Side-chain swaps in a minibinder against dihydrofolate reductase

The target was dihydrofolate reductase from Pseudomonadota: MTRRLSLLAAMASNRVIGRNNALPWRLPADLKRFKALTMGQIIVMGRKTYESIGRPLPGRINIIVTRQPDLSVAGVTVTRSVEEALTACLIYPDKEIFIIGGAELYQQTLKHCQRLYLTEVQKAFEGDAFFPEFDRSDWHEIVREKHVQEEGEKLEYHFVVLERKLVA

The starting design was a helical minibinder of 83 residues: SKILKLIIELIKIIIKFNKVTNPEDANKIAKILIKQFDKALSEYTEAKDKGDEKKAKEYEEMAKLYEEVKLLLAKEYAKKLKQ

Predicted complex (target, then binder):
């Protein structure tokens, strides 16, 4: 069975994923879901996403994709391309690979992903980074959990899992 | 020093890895390295939490070296898979 490449993203109804290198919303439940999905696994991210997090995430294999050759961080495997990042994953054959952003990395990897873990925030936001457009007819929606956050910013959001349709 | 001992041990691992021709044995060697890395990263985290800056710096350098070697081994493993 081919090793599954998964993608994890939170997006607004207009596909915004960020503004000024930060999320436009605050959803603690989404952070809990992110942790639950990725713990013990591999996370692959761009440099800006890493800098936004600020440190390697514990309990996970942290891989950065960057063309800047001078980055060296304890607890992080630094790679220069998506191909190199996927190569780095080969020594962890039993771990799931999660693409966790940003926008450029999503764009480069979406076509290779078998499963998307999306948080669909049911409101439009202003932003400068977007999740790439993709053809949802290529995907089965296997989970949709609808939630409303009442404290702080009141938001409806859905935890969604999409699985790529088999080609046959 | 600990760094010198680590470099010597990593050279031994690389030599063993290069002699192995099948993916299963290559994977076993990679797992040994990963366990050593996980220990070093744990020691770094513990030293940092305790404020032991000298020990934290030593383990930080060890962990960075392990990250570079892990990538090298992964690339060599990819070549063996193509054979």
């Amino acid at each position: 069975m081919t090793r599954r490449l998964s993608l994890l993203a939170a997006m607004a109804s207009n596909r915004v994923i960020g503004r000024n290198n930060a999320l436009p919303w605050r959803l603690p439940a989404d952070l809990k879901r992110f942790k639950a999905l990725t713990m013990g696994q591999i996370i692959v991210m761009g440099r800006k996403t890493y800098e936004s997090i600020g440190r390697p995430l514990p309990g996970r294999i942290n891989i950065i994709v960057t063309r800047q050759p001078d980055l060296s961080v304890a607890g992080v495997t630094v790679t220069r391309s998506v191909e190199e990042a996927l190569t780095a994953c080969l020594i962890y054959p039993d771990k799931e690979i999660f693409i966790i952003g940003g926008a450029e990395l999503y764009q480069q990897t979406l076509k290779h992903c078998q499963r998307l873990y999306l948080t669909e925030v049911q409101k439009a936001f202003e932003g400068d980074a977007f999740f790439p457009e993709f053809d949802r007819s290529d995907w089965h929606e296997i989970v949709r959990e609808k939630h409303v956050q009442e404290e702080g910013e009141k938001l409806e959001y859905h935890f969604v899992v999409l699985e790529r349709k088999l080609v046959a | 020093s600990k760094i010198l001992k680590l470099i010597i041990e990593l050279i031994k691992i690389i030599i063993k890895f290069n002699k192995v021709t099948n993916p299963e044995d290559a994977n076993k060697i990679a797992k040994i390295l990963i366990k050593q890395f996980d220990k070093a990263l744990s020691e770094y985290t513990e030293a940092k939490d305790k404020g032991d800056e000298k020990k934290a710096k030593e383990y930080e350098e060890m962990a960075k070296l392990y990250e570079e070697v892990k990538l090298l081994l992964a690339k060599e493993y990819a070549k063996k898979l193509k054979q």

The site comprised the target's S72–V76 loop, the strand around V78, a helix bearing E84, T87, A88 and L90, and the I91–P93 loop. The binder faced it with its second and third helices. All structures and binding outcomes here were computed, not measured. Each round altered the baseline, the best design up to that point.

Round 1. E67R brought a large predicted loss. The glutamate, on the binder's third helix, had lain against target G75 and V76 and hydrogen-bonded to V76 and T77, including their backbone. With arginine, no reliable pose emerged. A longer, positive side chain that cannot accept hydrogen bonds probably suited this backbone edge poorly.

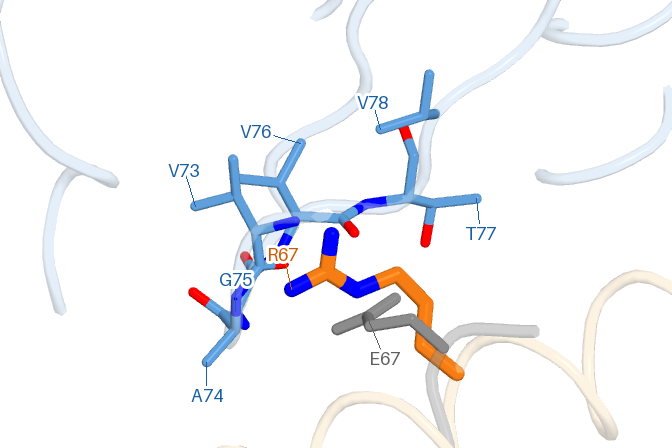
E67R laid onto the baseline pose near target V73–V78, with the old side chain gray, the new one orange and target residues blue. Here and below, any dashes link polar atoms that lie close in one sampled model; some don't hold up in repeat predictions, and the text doesn't count them.

Round 2. L71F ranked far lower. The binder's leucine, a turn further along, had rested against target T77, T79, E84 and A88, whereas the variant could not be placed with confidence. A rigid aromatic ring may have been too bulky for this space between strand and helix.

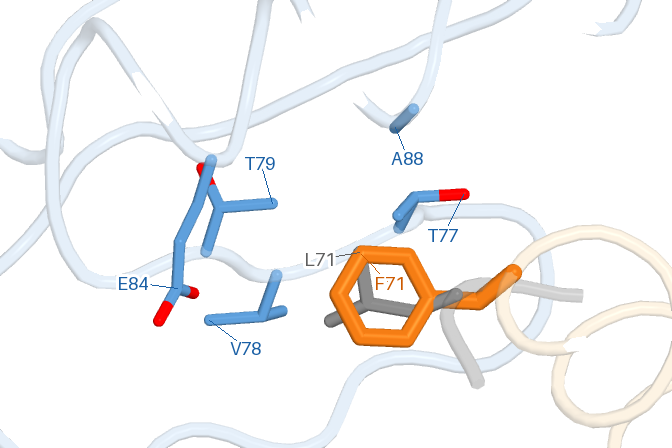
L71F beside target T77–T79, E84 and A88.

Round 3. With K70E, the modelled interaction got much weaker. The third-helix lysine had touched target I91 and hydrogen-bonded to Y92, and the variant had no dependable pose. Glutamate is shorter, oppositely charged and unable to donate that bond, any of which could have mattered.

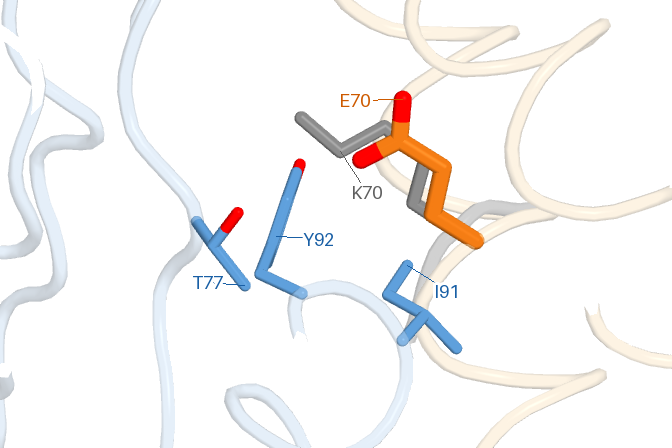
K70E laid onto the baseline pose near target T77, I91 and Y92.

Round 4. F37Y gave a predicted gain and became the baseline. On the second helix, phenylalanine had only grazed target G75, and tyrosine grazed V76 as well. Binder E67 lost its packing with target G75, and binder L71 with target T79. The added hydroxyl made no evident hydrogen bond to the target, so the contacts left the gain unexplained.

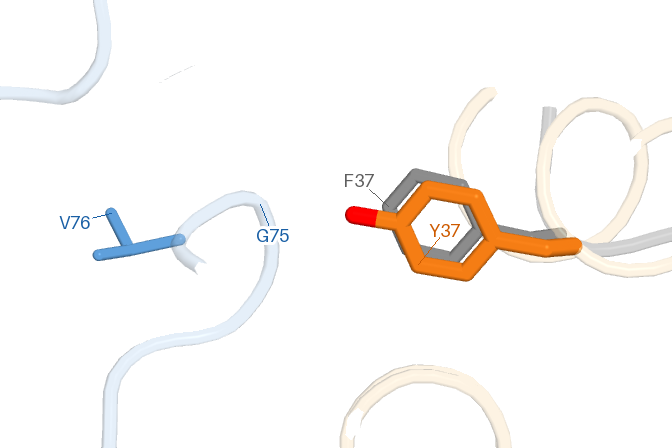
F37Y beside target G75 and V76.

Round 5. E60K was expected to be a far weaker binder. The third-helix glutamate had merely brushed target A74, yet lysine left the pose uncertain. So faint a contact could not explain the loss, though charge reversal may have upset the local electrostatics.

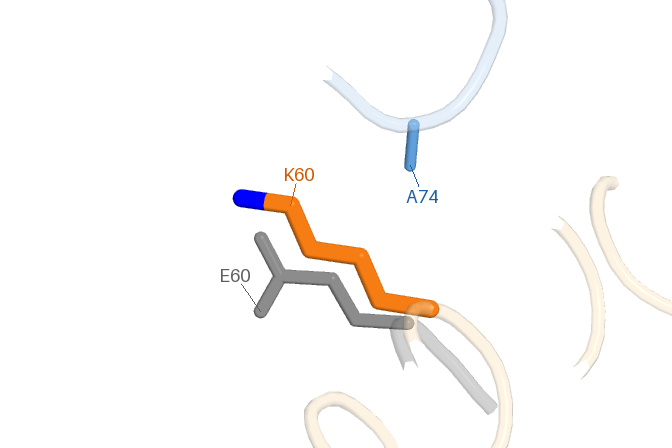
E60K laid onto the baseline pose near target A74.

Round 6. K64M/K70I ranked far lower. On the third helix, K64 had lain along target S72, V73 and A74, while K70 had met I91 and Y92. No trustworthy pose remained. Both swaps replaced a charged tip with a nonpolar group, and isoleucine could not keep the hydrogen bond to Y92. That would fit round 3, but neither swap was tested alone.

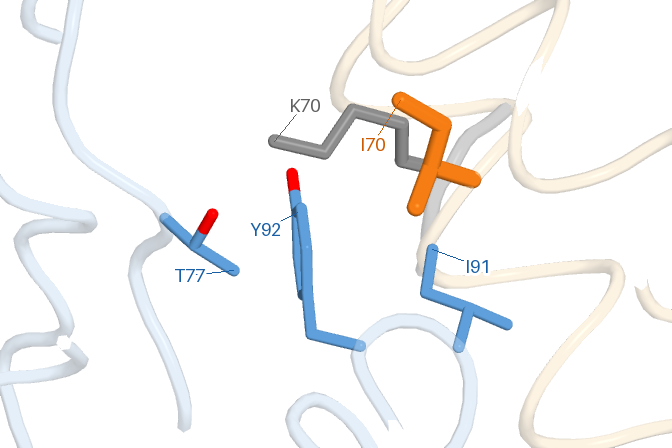
K70I laid onto the baseline pose near target T77, I91 and Y92.

Round 7. A large predicted loss followed L71I. The binder's leucine had been seated against target E84 and A88, and its isomer yielded no convincing complex. Isoleucine is equally large and about as hydrophobic, but branches next to the backbone. Together with round 2, this suggested a need for leucine's particular shape.

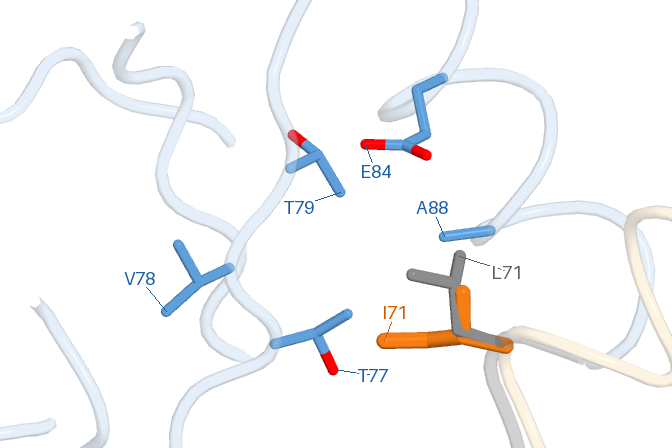
L71I laid onto the baseline pose near target T77–T79, E84 and A88.

Round 8. K64N/A74T made the modelled interaction much weaker. Binder K64 had covered target S72–A74, and binder A74, on the third helix, had nestled against target T87, A88 and I91. The variant's placement was unreliable. Asparagine may have lacked reach, or threonine may have crowded the target's helix; their effects could not be separated.

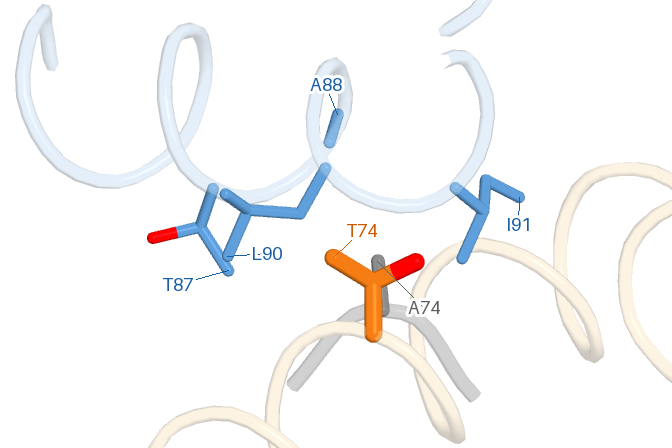
A74T laid onto the baseline pose near target T87, A88, L90 and I91.

Round 9. A63V ranked higher and was carried forward. The third-helix alanine had hardly reached target A74, while valine sat firmly against it. The extra methyl groups plausibly filled a small nonpolar gap, outweighing the loss of binder L41's contact with target G75.

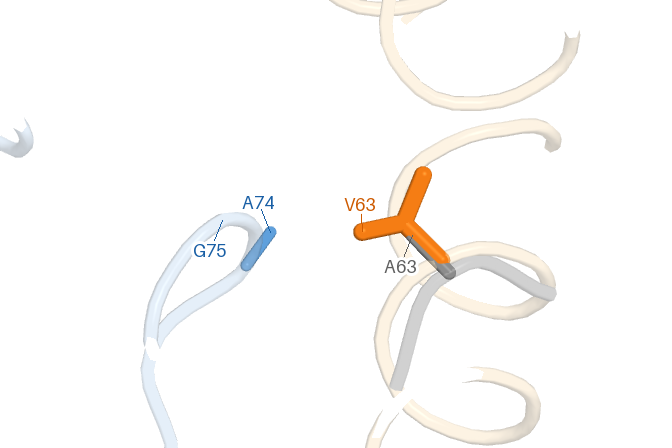
A63V beside target A74 and G75.

Round 10. I3V left predicted binding about the same, and the baseline stood. Neither residue at this first-helix position made a lasting contact with the target, which probably explained why removing one carbon mattered little.

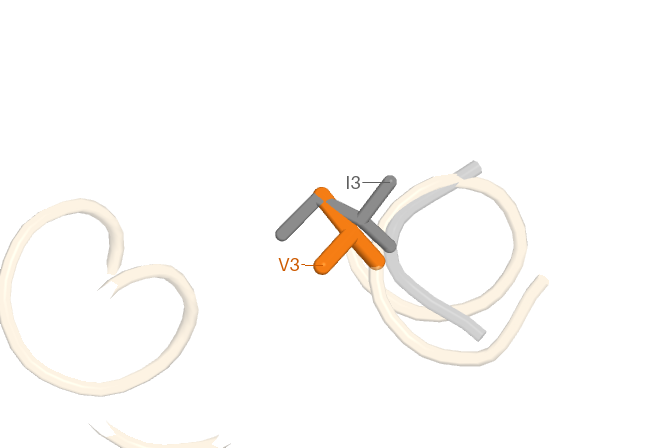
I3V, with no target residue close enough to draw.

Round 11. A30V/I34M produced a predicted loss. On the second helix, valine kept alanine's contact with target I91, but methionine touched only Y92 where isoleucine had also met I91. Binder K70 lost its packing with Y92. The altered shapes may have disturbed the fit around this hydrophobic pair, though neither swap could be singled out.

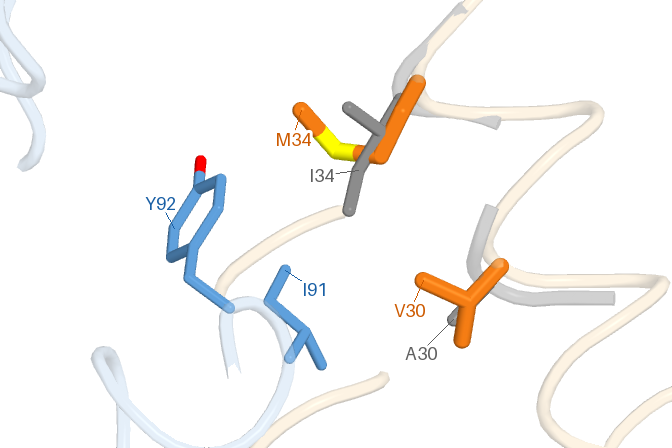
A30V/I34M beside target I91 and Y92.

Round 12. For I34A/Y37L, the ranking fell steeply. Binder I34 had lain against target I91 and Y92, and binder Y37 had skimmed G75 and Y92. No credible pose was found. Shrinking both side chains probably removed too much nonpolar surface from the second helix, but either might have been responsible.

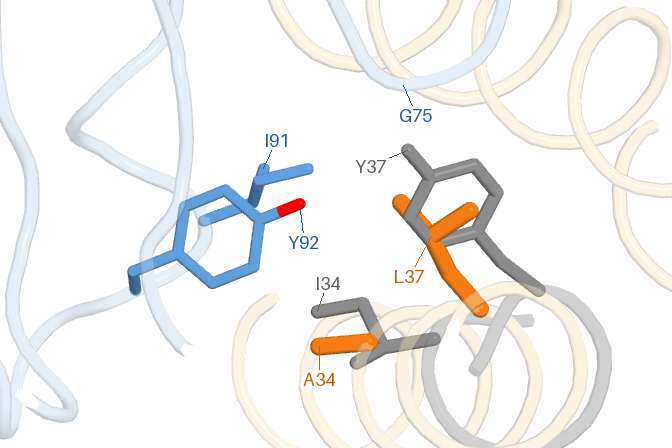
I34A/Y37L near target G75, I91 and Y92.

Round 13. I15K ranked level with the baseline and was not kept. Like binder position 3, this first-helix position had no persistent target contact before or after, which was presumably why even a new charge made little difference.

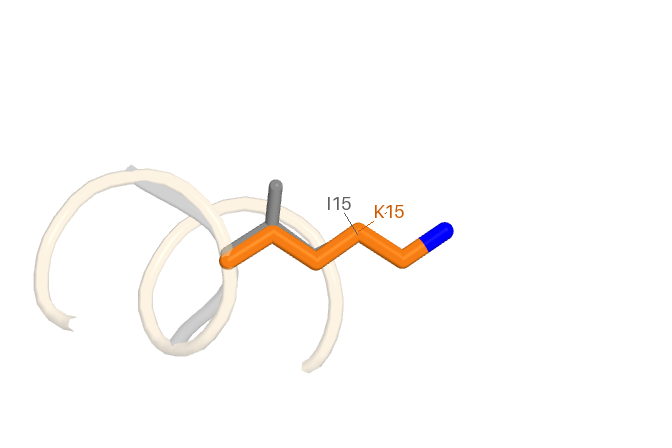
I15K, with no target residue close enough to draw.

Round 14. With N27M/E67Q, the modelled interaction got stronger, and the pair entered the baseline. On the second helix, methionine settled against target I91 and P93, which asparagine had only brushed. Binder E67 had contacted target V76 and hydrogen-bonded to its backbone and to T77. Glutamine instead bonded to the backbone of V73, G75 and V76 and leaned on target A74. Methionine suits a nonpolar patch, and an amide both donates and accepts hydrogen bonds, so either swap or both could have supplied the gain.

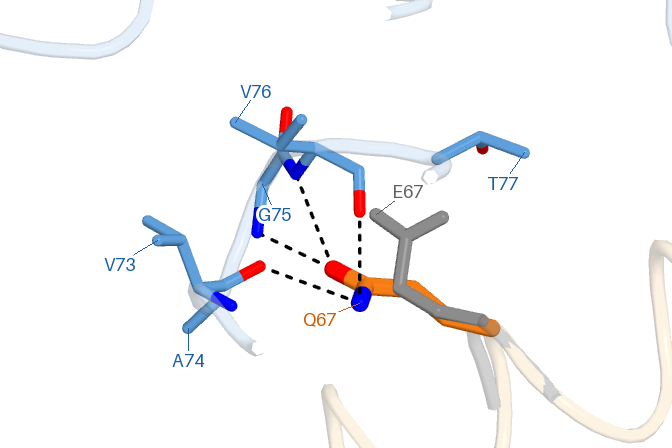
E67Q beside target V73–T77.

Round 15. I34L made no appreciable predicted difference and was set aside. Leucine retained the contacts with target I91 and Y92, although binder A30 lost touch with I91. Binder position 34 appeared less particular about branching than position 71.

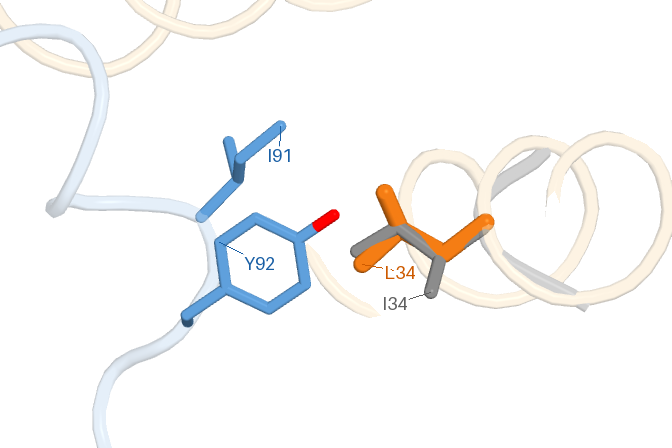
I34L beside target I91 and Y92.

Round 16. I34V was expected to bind about as well as the baseline, which stayed in place. The binder's valine kept target Y92 but gave up I91. That contact therefore seemed dispensable, and its loss was unlikely to explain round 11 by itself.

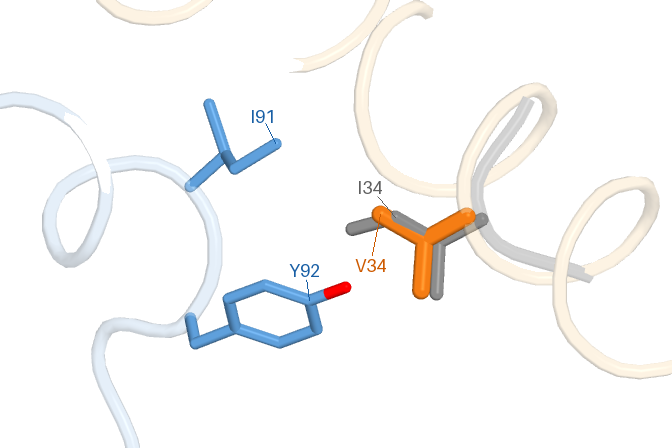
I34V beside target I91 and Y92.

Round 17. K75A left the ranking essentially unchanged and was not adopted. The third-helix lysine had rested on target E84 and formed a salt bridge with it, whereas alanine only grazed T87. Binder Q67 also lost contact with target A74. The bridge apparently contributed little, as is common when water competes for the charges.

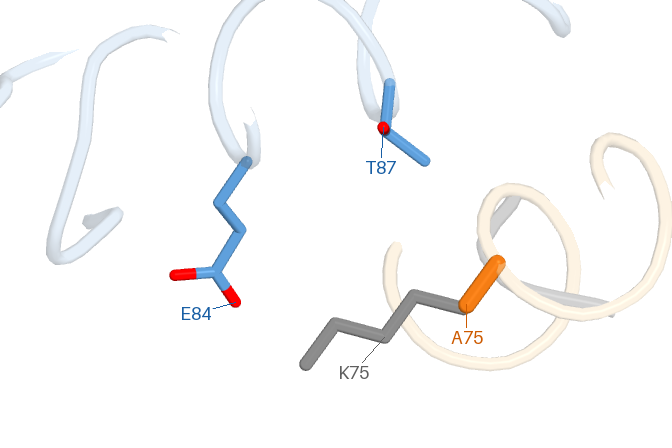
K75A near target E84 and T87.

Round 18. A74Q caused a large predicted loss. The binder's glutamine kept target A88 and I91 and hydrogen-bonded to the A88 backbone, but lost T87. Binder Y77 gained a contact with target I91, while binder A30, K70 and L71 lost their packing with target I91, Y92 and A88, respectively. The larger side chain probably wedged the surfaces apart, a reading consistent with round 8.

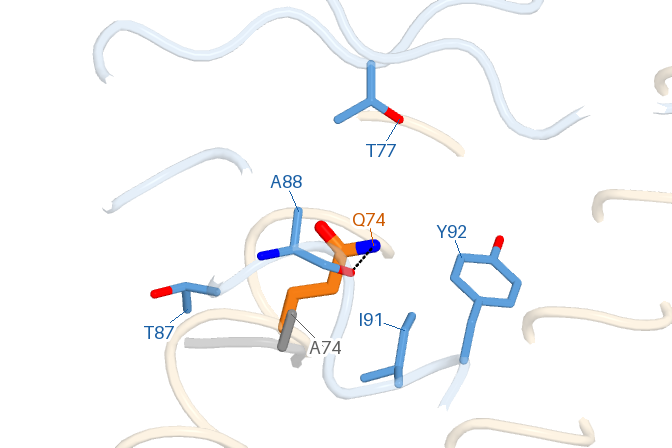
A74Q beside target T77, T87, A88, I91 and Y92.

The best design, N27M/F37Y/A63V/E67Q, ranked far higher than the start and had a confidently predicted interface: SKILKLIIELIKIIIKFNKVTNPEDAMKIAKILIKQYDKALSEYTEAKDKGDEKKAKEYEEMVKLYQEVKLLLAKEYAKKLKQ

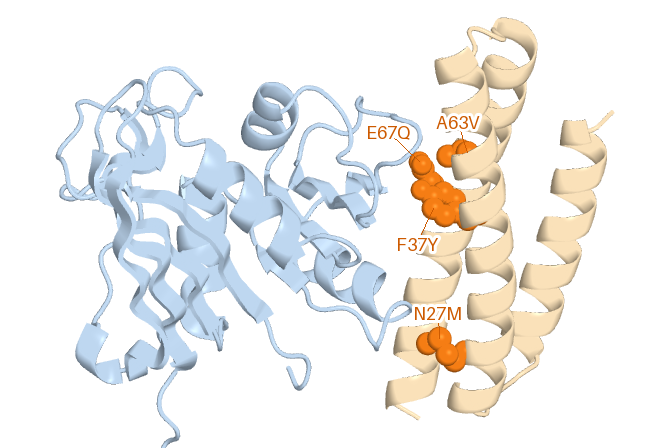
The final complex, with the target pale blue, the binder pale orange and the side chains that differ from the start as orange spheres.

Against this target, the predictions favored nonpolar cover for the I91–P93 loop: methionine at binder position 27, alanine at 30, and isoleucine, leucine or valine at 34. Binder K70 added a hydrogen bond to target Y92. Against the target's helix, they favored leucine at binder position 71 and a small alanine at 74, with binder Y77 and L81 resting on target L90.

At the target's S72–V76 loop, the preferred binder residues were valine at 63, lysine at 64, tyrosine at 37 and a backbone-bonding glutamine at 67, although M27 and Q67 were only assessed together. Binder positions 3 and 15 and the salt bridge from 75 seemed to matter little. The predictions argued against charge reversal at binder positions 60, 67 or 70, an aromatic or β-branched residue at 71, added bulk at 74, and shrinking 34 and 37 together.